# Designing a minibinder for a DinB family protein

The target is a DinB family protein from Pseudomonadota.

Target sequence: MKEYFQTLARYNRWANIRLYDACGKLPENEYLLDRKAFFHSIHGTLNHLLVCDRLWLGRLKFRESGITSLDQMLYADFKSLWSARQAEDERIIELIDGMTESALNGLLKFKTLAGKESAMGLRWLLGHLFNHHTHHRGQVHAMLSQAGSEPPALDIYYFMG

Starting binder sequence: MKYSSYDPEEMKEMAKIYERLIKKVEKLLEEIEKLKKIIKKSSDDDDDDDDDKEEREKLLEELQELEQQLNFYLSVLAINLKELERAQRRQ

Structure prediction before any mutation:
């Protein structure tokens, strides 16, 4: 399982580089435009992904994340958000690289933002983290097309092939 | 998840706590390994019945689950210590 999650973490970095490169070529008004997506704009959607990753990594490392809401705005501009995304992708890779196979069979107990106690196996939690990225990257991919840009190819097959 | 707001003395104290916890978890993992060996050694007896075998298998499974959980904690403690040491070098 470790090698599989190491591959997913590196794919996630690869996909984010391509997606953010395409987003960075947009005019600022197109990047920020409220397109009625669940998190409104391309920027809002990318910001949400970072919020969730910080929340999960804080829980996994038993440290405060500073996150109080899933729609919390961490960065107002593309450049700041992209810089933070790159750092977070490296932290995700380092986290998984530092896990043993035995550790990946462990259980995380945590509190939701609403204060409810919950638990999740590390395998399912890591799977959720990467699946969540694919979900929202798909939304951004579609919004790039709506903005008149050709979205990048993001199939994991292209990363592996 | 930054340590940049901590003063150097707080970082030094946190590092000592992480190092102490790592050592404690490593010792617990050693004790689990010893217990597993004792249980497996008792299974070398040819006259085991089904109840004894089932009891030993259940106990080994519980030790495996505990070992997995302690390895998770050990991995995270090591990651946290590495990140803290990296932040200390930036000061």
């Amino acid at each position: 399982m470790k090698e599989y999650f190491q591959t997913l973490a590196r794919y996630n970095r690869w996909a984010n580089i391509r997606l953010y490169d395409a987003c960075g070529k947009l005019p600022e008004n197109e990047y920020l435009l409220d397109r009625k997506a669940f998190f409104h704009s391309i920027h809002g959607t990318l910001n949400h992904l970072l919020v969730c990753d910080r929340l999960w990594l804080g829980r996994l490392k038993f440290r405060e994340s500073g996150i109080t809401s899933l729609d919390q705005m961490l960065y107002a501009d593309f450049k700041s958000l992209w810089s933070a995304r790159q750092a977070e992708d490296e932290r995700i890779i380092e986290l998984i690289d530092g896990m043993t196979e035995s550790a990946l069979n462990g259980l995380l107990k945590f509190k939701t933002l609403a204060g409810k106690e919950s638990a999740m196996g590390l395998r399912w939690l890591l799977g959720h983290l990467f699946n969540h990225h694919t979900h929202h990257r798909g939304q951004v991919h579609a919004m790039l097309s709506q903005a008149g840009s050709e979205p990048p190819a993001l199939d994991i097959y292209y990363f592996m092939g | 998840m930054k340590y940049s707001s901590y003063d150097p003395e707080e970082m030094k104290e946190m590092a000592k706590i992480y190092e102490r916890l790592i050592k404690k978890v490593e010792k617990l993992l050693e004790e689990i390994e010893k217990l597993k060996k004792i249980i497996k050694k008792s299974s070398d007896d040819d006259d085991d019945d089904d109840d004894d075998k089932e009891e030993r298998e259940k106990l080994l499974e519980e030790l495996q689950e505990l070992e997995q959980q302690l390895n998770f904690y050990l991995s995270v403690l090591a990651i946290n210590l590495k990140e803290l040491e990296r932040a200390q070098r930036r000061q």

All structures and effects described here come from computed models, not measurements.

## The N-terminal loop and helix 2

The first template is the starting binder, whose Y3 hydrogen-bonds to target R63 while Y18 grazes it. In binder helix 2, S75 hydrogen-bonds to the target's G98 backbone and touches M99. What does Y3->L/Y18->F/S75->P do?

Prediction: The modelled interface deteriorates sharply, leaving no reliable pose. Proline probably disrupts the helix, though the other substitutions may contribute.

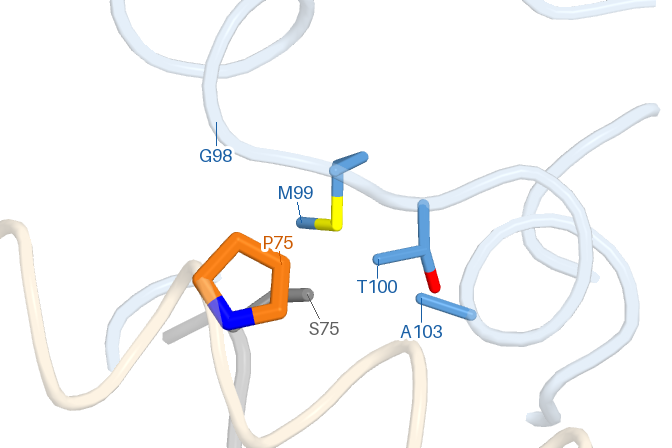
S75->P, laid onto the template's pose near G98 and M99, with the old side chain gray, the new one orange and target residues blue. Throughout, dashed lines are the polar contacts of just the one model drawn; the text follows the consensus of the predictions, so the two can differ.

Binder Y3 both hydrogen-bonds to and lies against target R63. How does Y3->F alone fare?

Prediction: Predicted affinity increases, and this variant becomes the template. F3 still rests on R63, which now hydrogen-bonds to binder N80. The ring seems sufficient, and removing its hydroxyl may free the arginine for another partner.

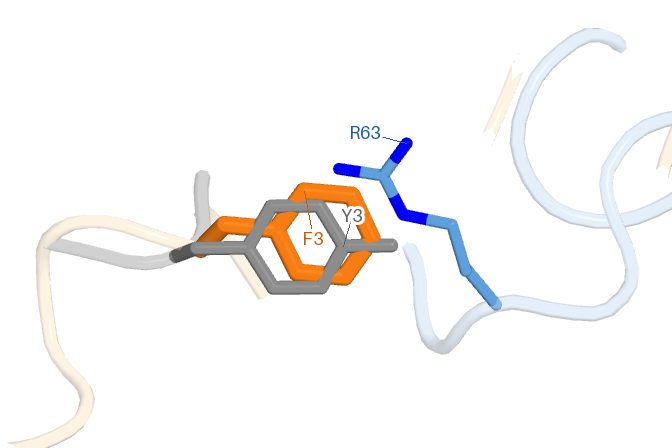
Y3->F beside target R63.

Binder K2 grazes target R63, E67 grazes S102, and Q68 rests on S102 and N105. What follows from K2->L/E67->Y/Q68->Y?

Prediction: This variant is a poorer predicted binder. The tyrosines keep their predecessors' contacts, but L2 and F3 leave R63, and S75 loses its hydrogen bond. Binder helix 1 now touches target F62 and R63, suggesting a less favorable seating.

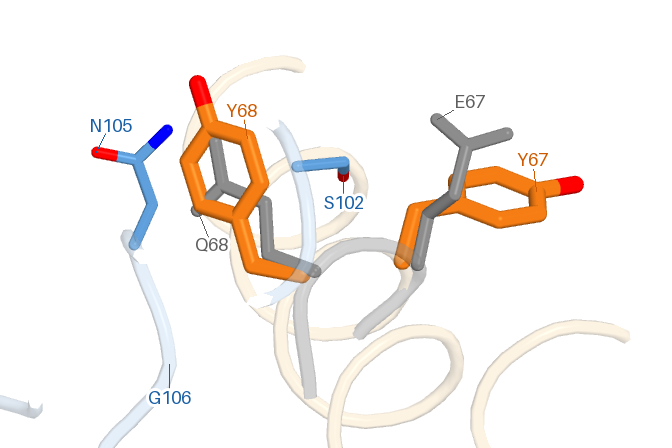
Q68->Y and E67->Y near target S102 and N105.

## The hydrophobic center and its rim

Binder F72 nestles among target L60, F62, M99, A103, L108 and L122. V76 touches L60, K61 and F62, and Q68 touches S102 and N105. What is the effect of Q68->G/F72->I/V76->F?

Prediction: The calculation strongly disfavors it and finds no dependable pose. Isoleucine may underfill the pocket, F76 may crowd it, and glycine tends to weaken helices.

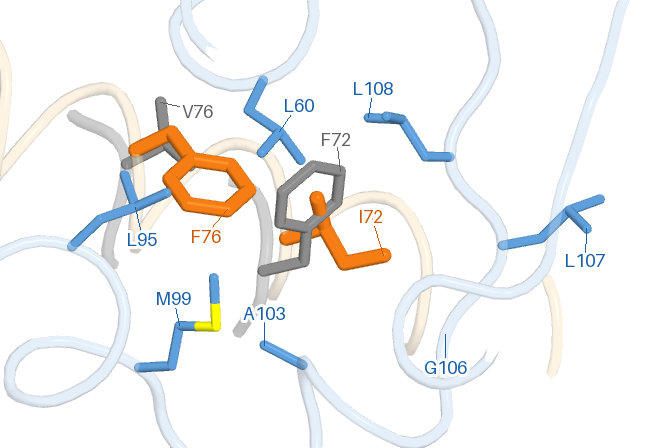
F72->I and V76->F among target L60, M99, A103 and L108.

Further along from binder F72 and its pocket, I79 contacts target L95 and G98, and E83 forms salt bridges with K61 and R63. What if all three shrink, in F72->V/I79->V/E83->D?

Prediction: Predicted affinity decreases steeply, with no convincing pose. The shorter side chains plausibly fall short of their partners, but no single one can be blamed.

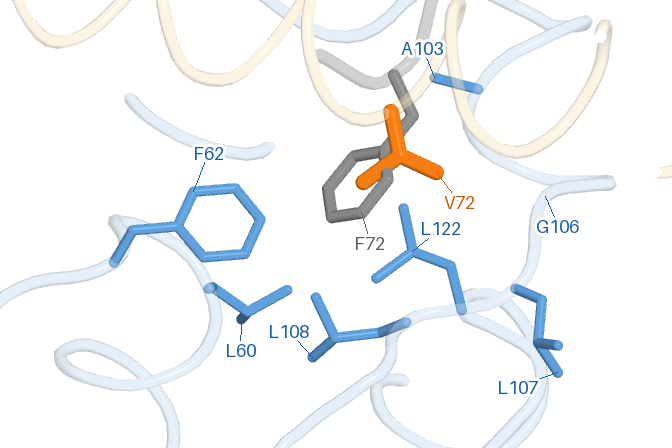
F72->V facing target L60, F62, L108 and L122.

Binder Q68 rests on target S102 and N105, while Q69 and S75 hydrogen-bond to the backbones of L107 and G98, respectively. How does Q68->N/Q69->N/S75->V compare?

Prediction: The modelled interface improves, making this the new template. N68 adds a hydrogen bond to S102, N69 keeps the bond to L107, and V75 lies against G98 and M99, although F72, V76 and I79 each lose some packing. The added bond and valine's nonpolar surface may both help; neither is tested alone.

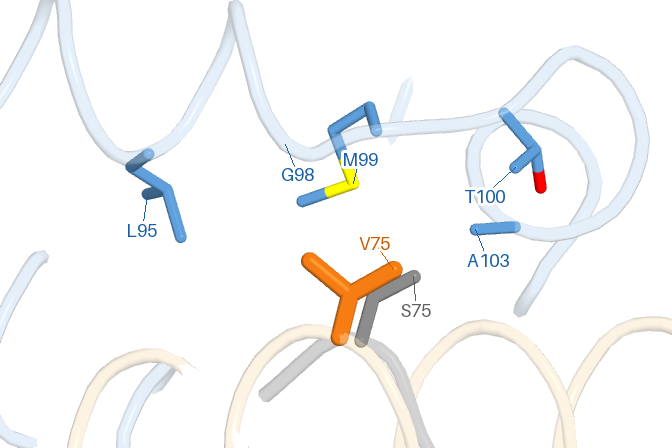
S75->V against target G98 and M99.

Binder Y73 leans on target F62, I79 now touches K61 and L95, and K82 has no lasting contact. What does Y73->E/I79->F/K82->R bring?

Prediction: It is predicted to diminish binding greatly, and no trustworthy pose emerges. Glutamate is a poor partner for an aromatic ring, and F79 may be too bulky.

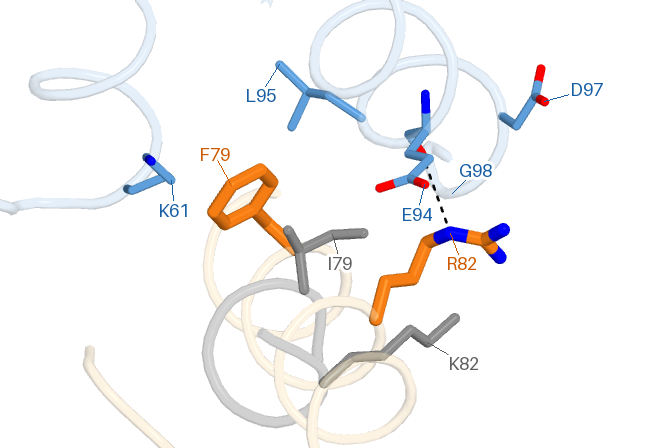
I79->F and K82->R near target K61, E94 and L95.

## Hydrogen bonds and rings along helix 2

Binder N71 hydrogen-bonds to target S102 and sits against S102 and A103. What happens with N71->D?

Prediction: Predicted affinity decreases markedly. D71 keeps the packing but loses the hydrogen bond. Binder M1 also loses its backbone bond to target R63 and F3 its contact, as helix 1 moves in. A partly buried negative charge may be the cost.

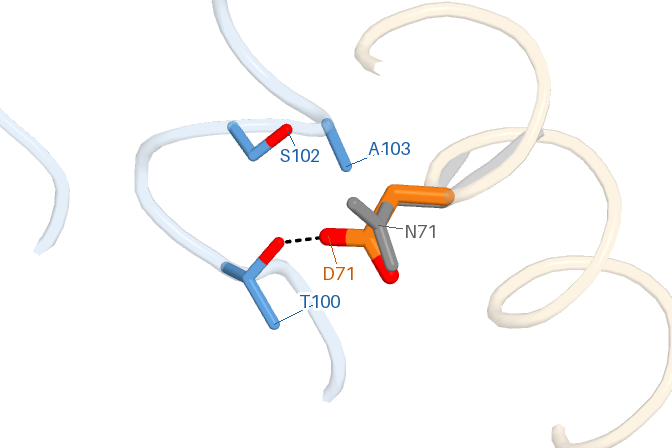
N71->D beside target S102 and A103.

Binder N80 hydrogen-bonds to target R63 and the backbone of K61. How does N80->D fare?

Prediction: The result is a far poorer predicted binder without a reliable pose. Despite the positive charges nearby, aspartate cannot donate a hydrogen bond to a backbone carbonyl, which probably matters here.

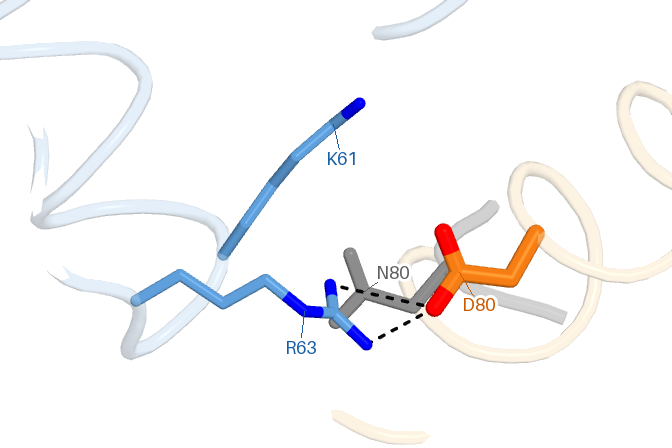
N80->D near target K61 and R63.

Binder Y73 contacts only target F62. What does Y73->E do on its own?

Prediction: The modelled interface deteriorates severely, and the pose becomes uncertain. This substitution alone could therefore explain the earlier Y73->E/I79->F/K82->R result. F62 apparently needs nonpolar cover.

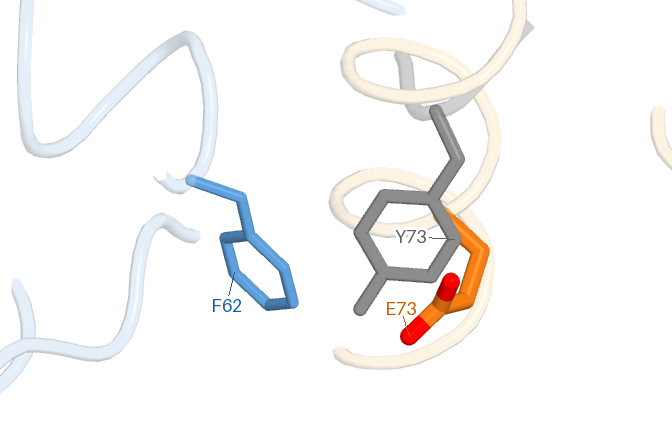
Y73->E next to target F62.

Binder E67 brushes target S102, F72 fills the hydrophobic pocket, and N80 bonds to K61 and R63. What comes of E67->L/F72->L/N80->Y?

Prediction: It is heavily disfavored by the calculation, and the pose shifts. L67 still only brushes S102, and L72 reaches just M99 and A103. Y80 retains a bond to the K61 backbone, but R63 exchanges binder M1, F3, N80 and E83 for helix 1 partners. An underfilled pocket and added bulk at position 80 could both contribute.

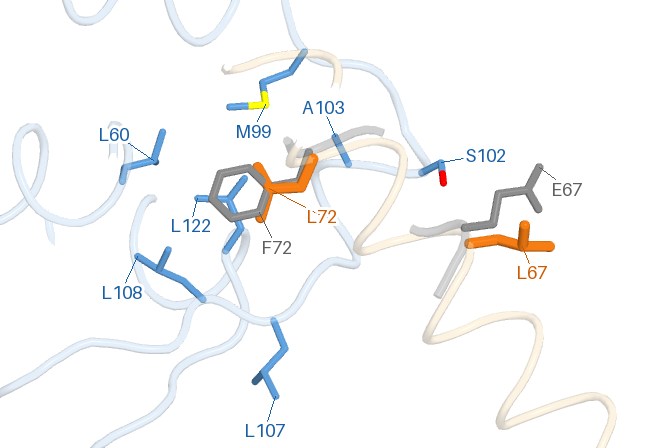
F72->L and E67->L near target M99, S102 and A103.

Binder N69 bonds to the target's L107 backbone, N71 bonds to S102, and L77 makes no lasting contact. What is the effect of N69->Q/N71->S/L77->A?

Prediction: Predicted affinity is essentially unchanged, and the template stays. Q69 keeps the backbone bond, S71 still touches S102 and A103, and A77 remains clear of the target. Both hydrogen bonds to S102, from positions 68 and 71, disappear, while V76 and I79 gain packing. This suggests that the trouble with D71 is its charge more than a lost bond.

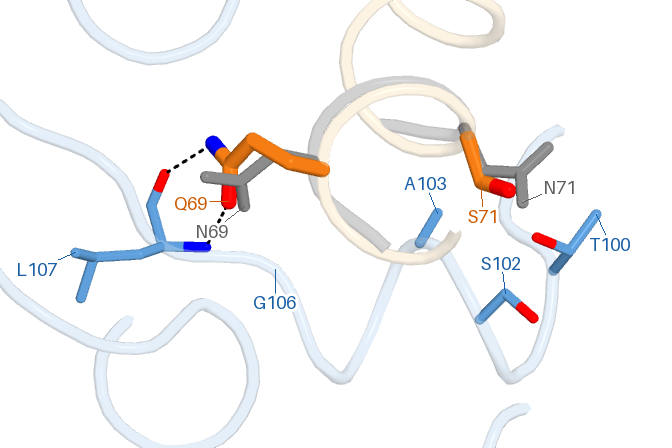
N71->S and N69->Q near target S102, A103 and L107.

## The charged edge and helix 1

Binder M1 touches target G58, R63 and S65, and its backbone hydrogen-bonds to R63. Q64 grazes S102, and I79 contacts K61 and L95. How does M1->E/Q64->H/I79->N compare?

Prediction: Binding is predicted to diminish sharply, with no dependable pose. Two hydrophobic contact residues become polar, a likely cause, though their shares cannot be separated.

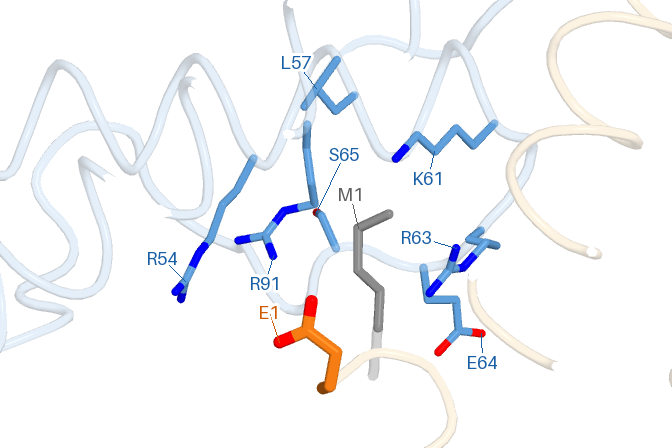
M1->E, laid onto the template's pose near target R63 and S65.

Binder M1 rests on target R63, K2 grazes it, and E83 pairs with both K61 and R63, though close to the like-charged E94. What does M1->F/K2->E/E83->R do?

Prediction: The modelled interface deteriorates drastically, and no clear pose remains. R83 would replace two salt bridges with repulsion, probably outweighing any attraction to E94. The loop substitutions may add to the loss.

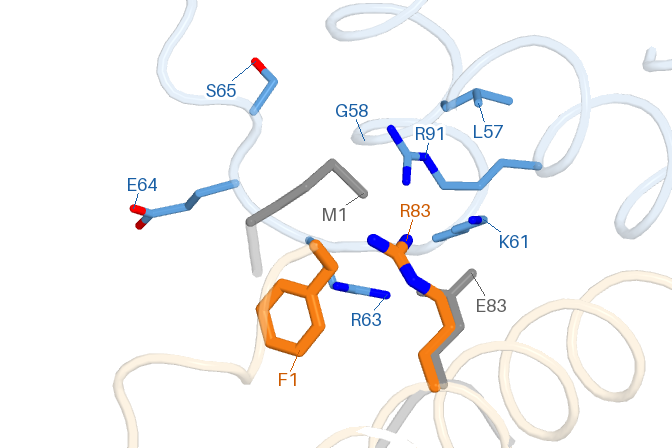
M1->F and E83->R, laid onto the template's pose near target K61 and R63.

Binder I32, in helix 1, makes no lasting contact with the target. What follows from I32->V?

Prediction: Predicted affinity holds about level, so the template is retained. V32 makes no contact either, and the fold seems to tolerate one less carbon.

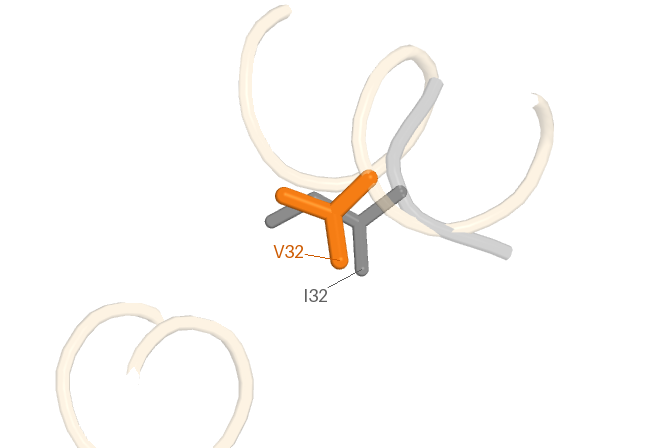
I32->V, with no target residue close enough to be drawn.

Binder K2 grazes target R63, F3 lies against it, and R86 forms a salt bridge with E94. How does K2->W/F3->W/R86->H fare?

Prediction: This variant is disfavored by the calculation. W2 settles on R63, but W3 and H86 have no stable contacts, and M1 loses its backbone bond. The new packing apparently cannot offset those losses.

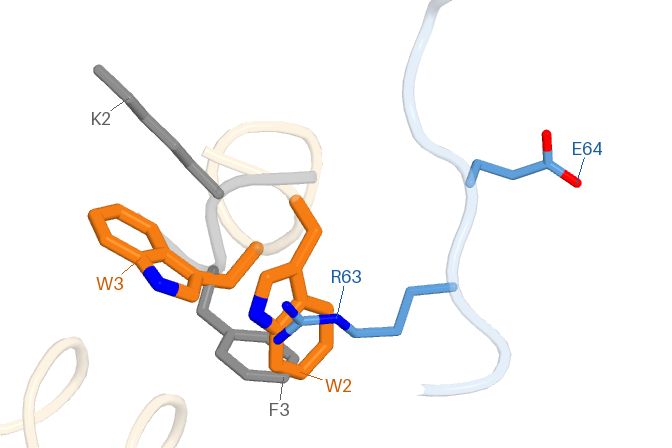
K2->W and F3->W near target R63 and E64.

## The complete interface

The best predicted binder carries Y3->F/Q68->N/Q69->N/S75->V, and its interface is modelled with confidence.

Final binder sequence: MKFSSYDPEEMKEMAKIYERLIKKVEKLLEEIEKLKKIIKKSSDDDDDDDDDKEEREKLLEELQELENNLNFYLVVLAINLKELERAQRRQ

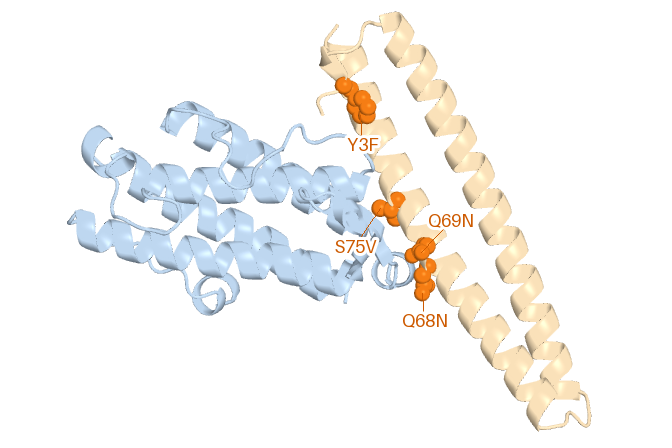
The final complex, with the target pale blue, the binder pale orange and side chains that differ from the start as orange spheres.

The predictions favor a helix with F72 in the target pocket lined by L60, F62, A103, L108 and L122, and with Y73 and V76 covering F62. Moderately sized nonpolar residues, V75 and I79, suit the surface around target L95, G98 and M99. Every variant with a smaller residue at position 72 or a replacement for I79 is strongly disfavored, though always alongside other substitutions.

At the rim, the predictions favor neutral polar side chains: N68 and N71 near target S102, with serine apparently tolerated at 71, and asparagine or glutamine at 69 for the L107 backbone. Target K61 and R63 are best served by binder N80 and E83, with M1 and F3 resting on R63, while binder R86 pairs with target E94.

The clearest thing to avoid is negative charge at binder positions 71, 73 or 80, each strongly disfavored alone. Combined substitutions also argue against proline or glycine in helix 2, positive charge at 83, and bulkier residues in the N-terminal loop.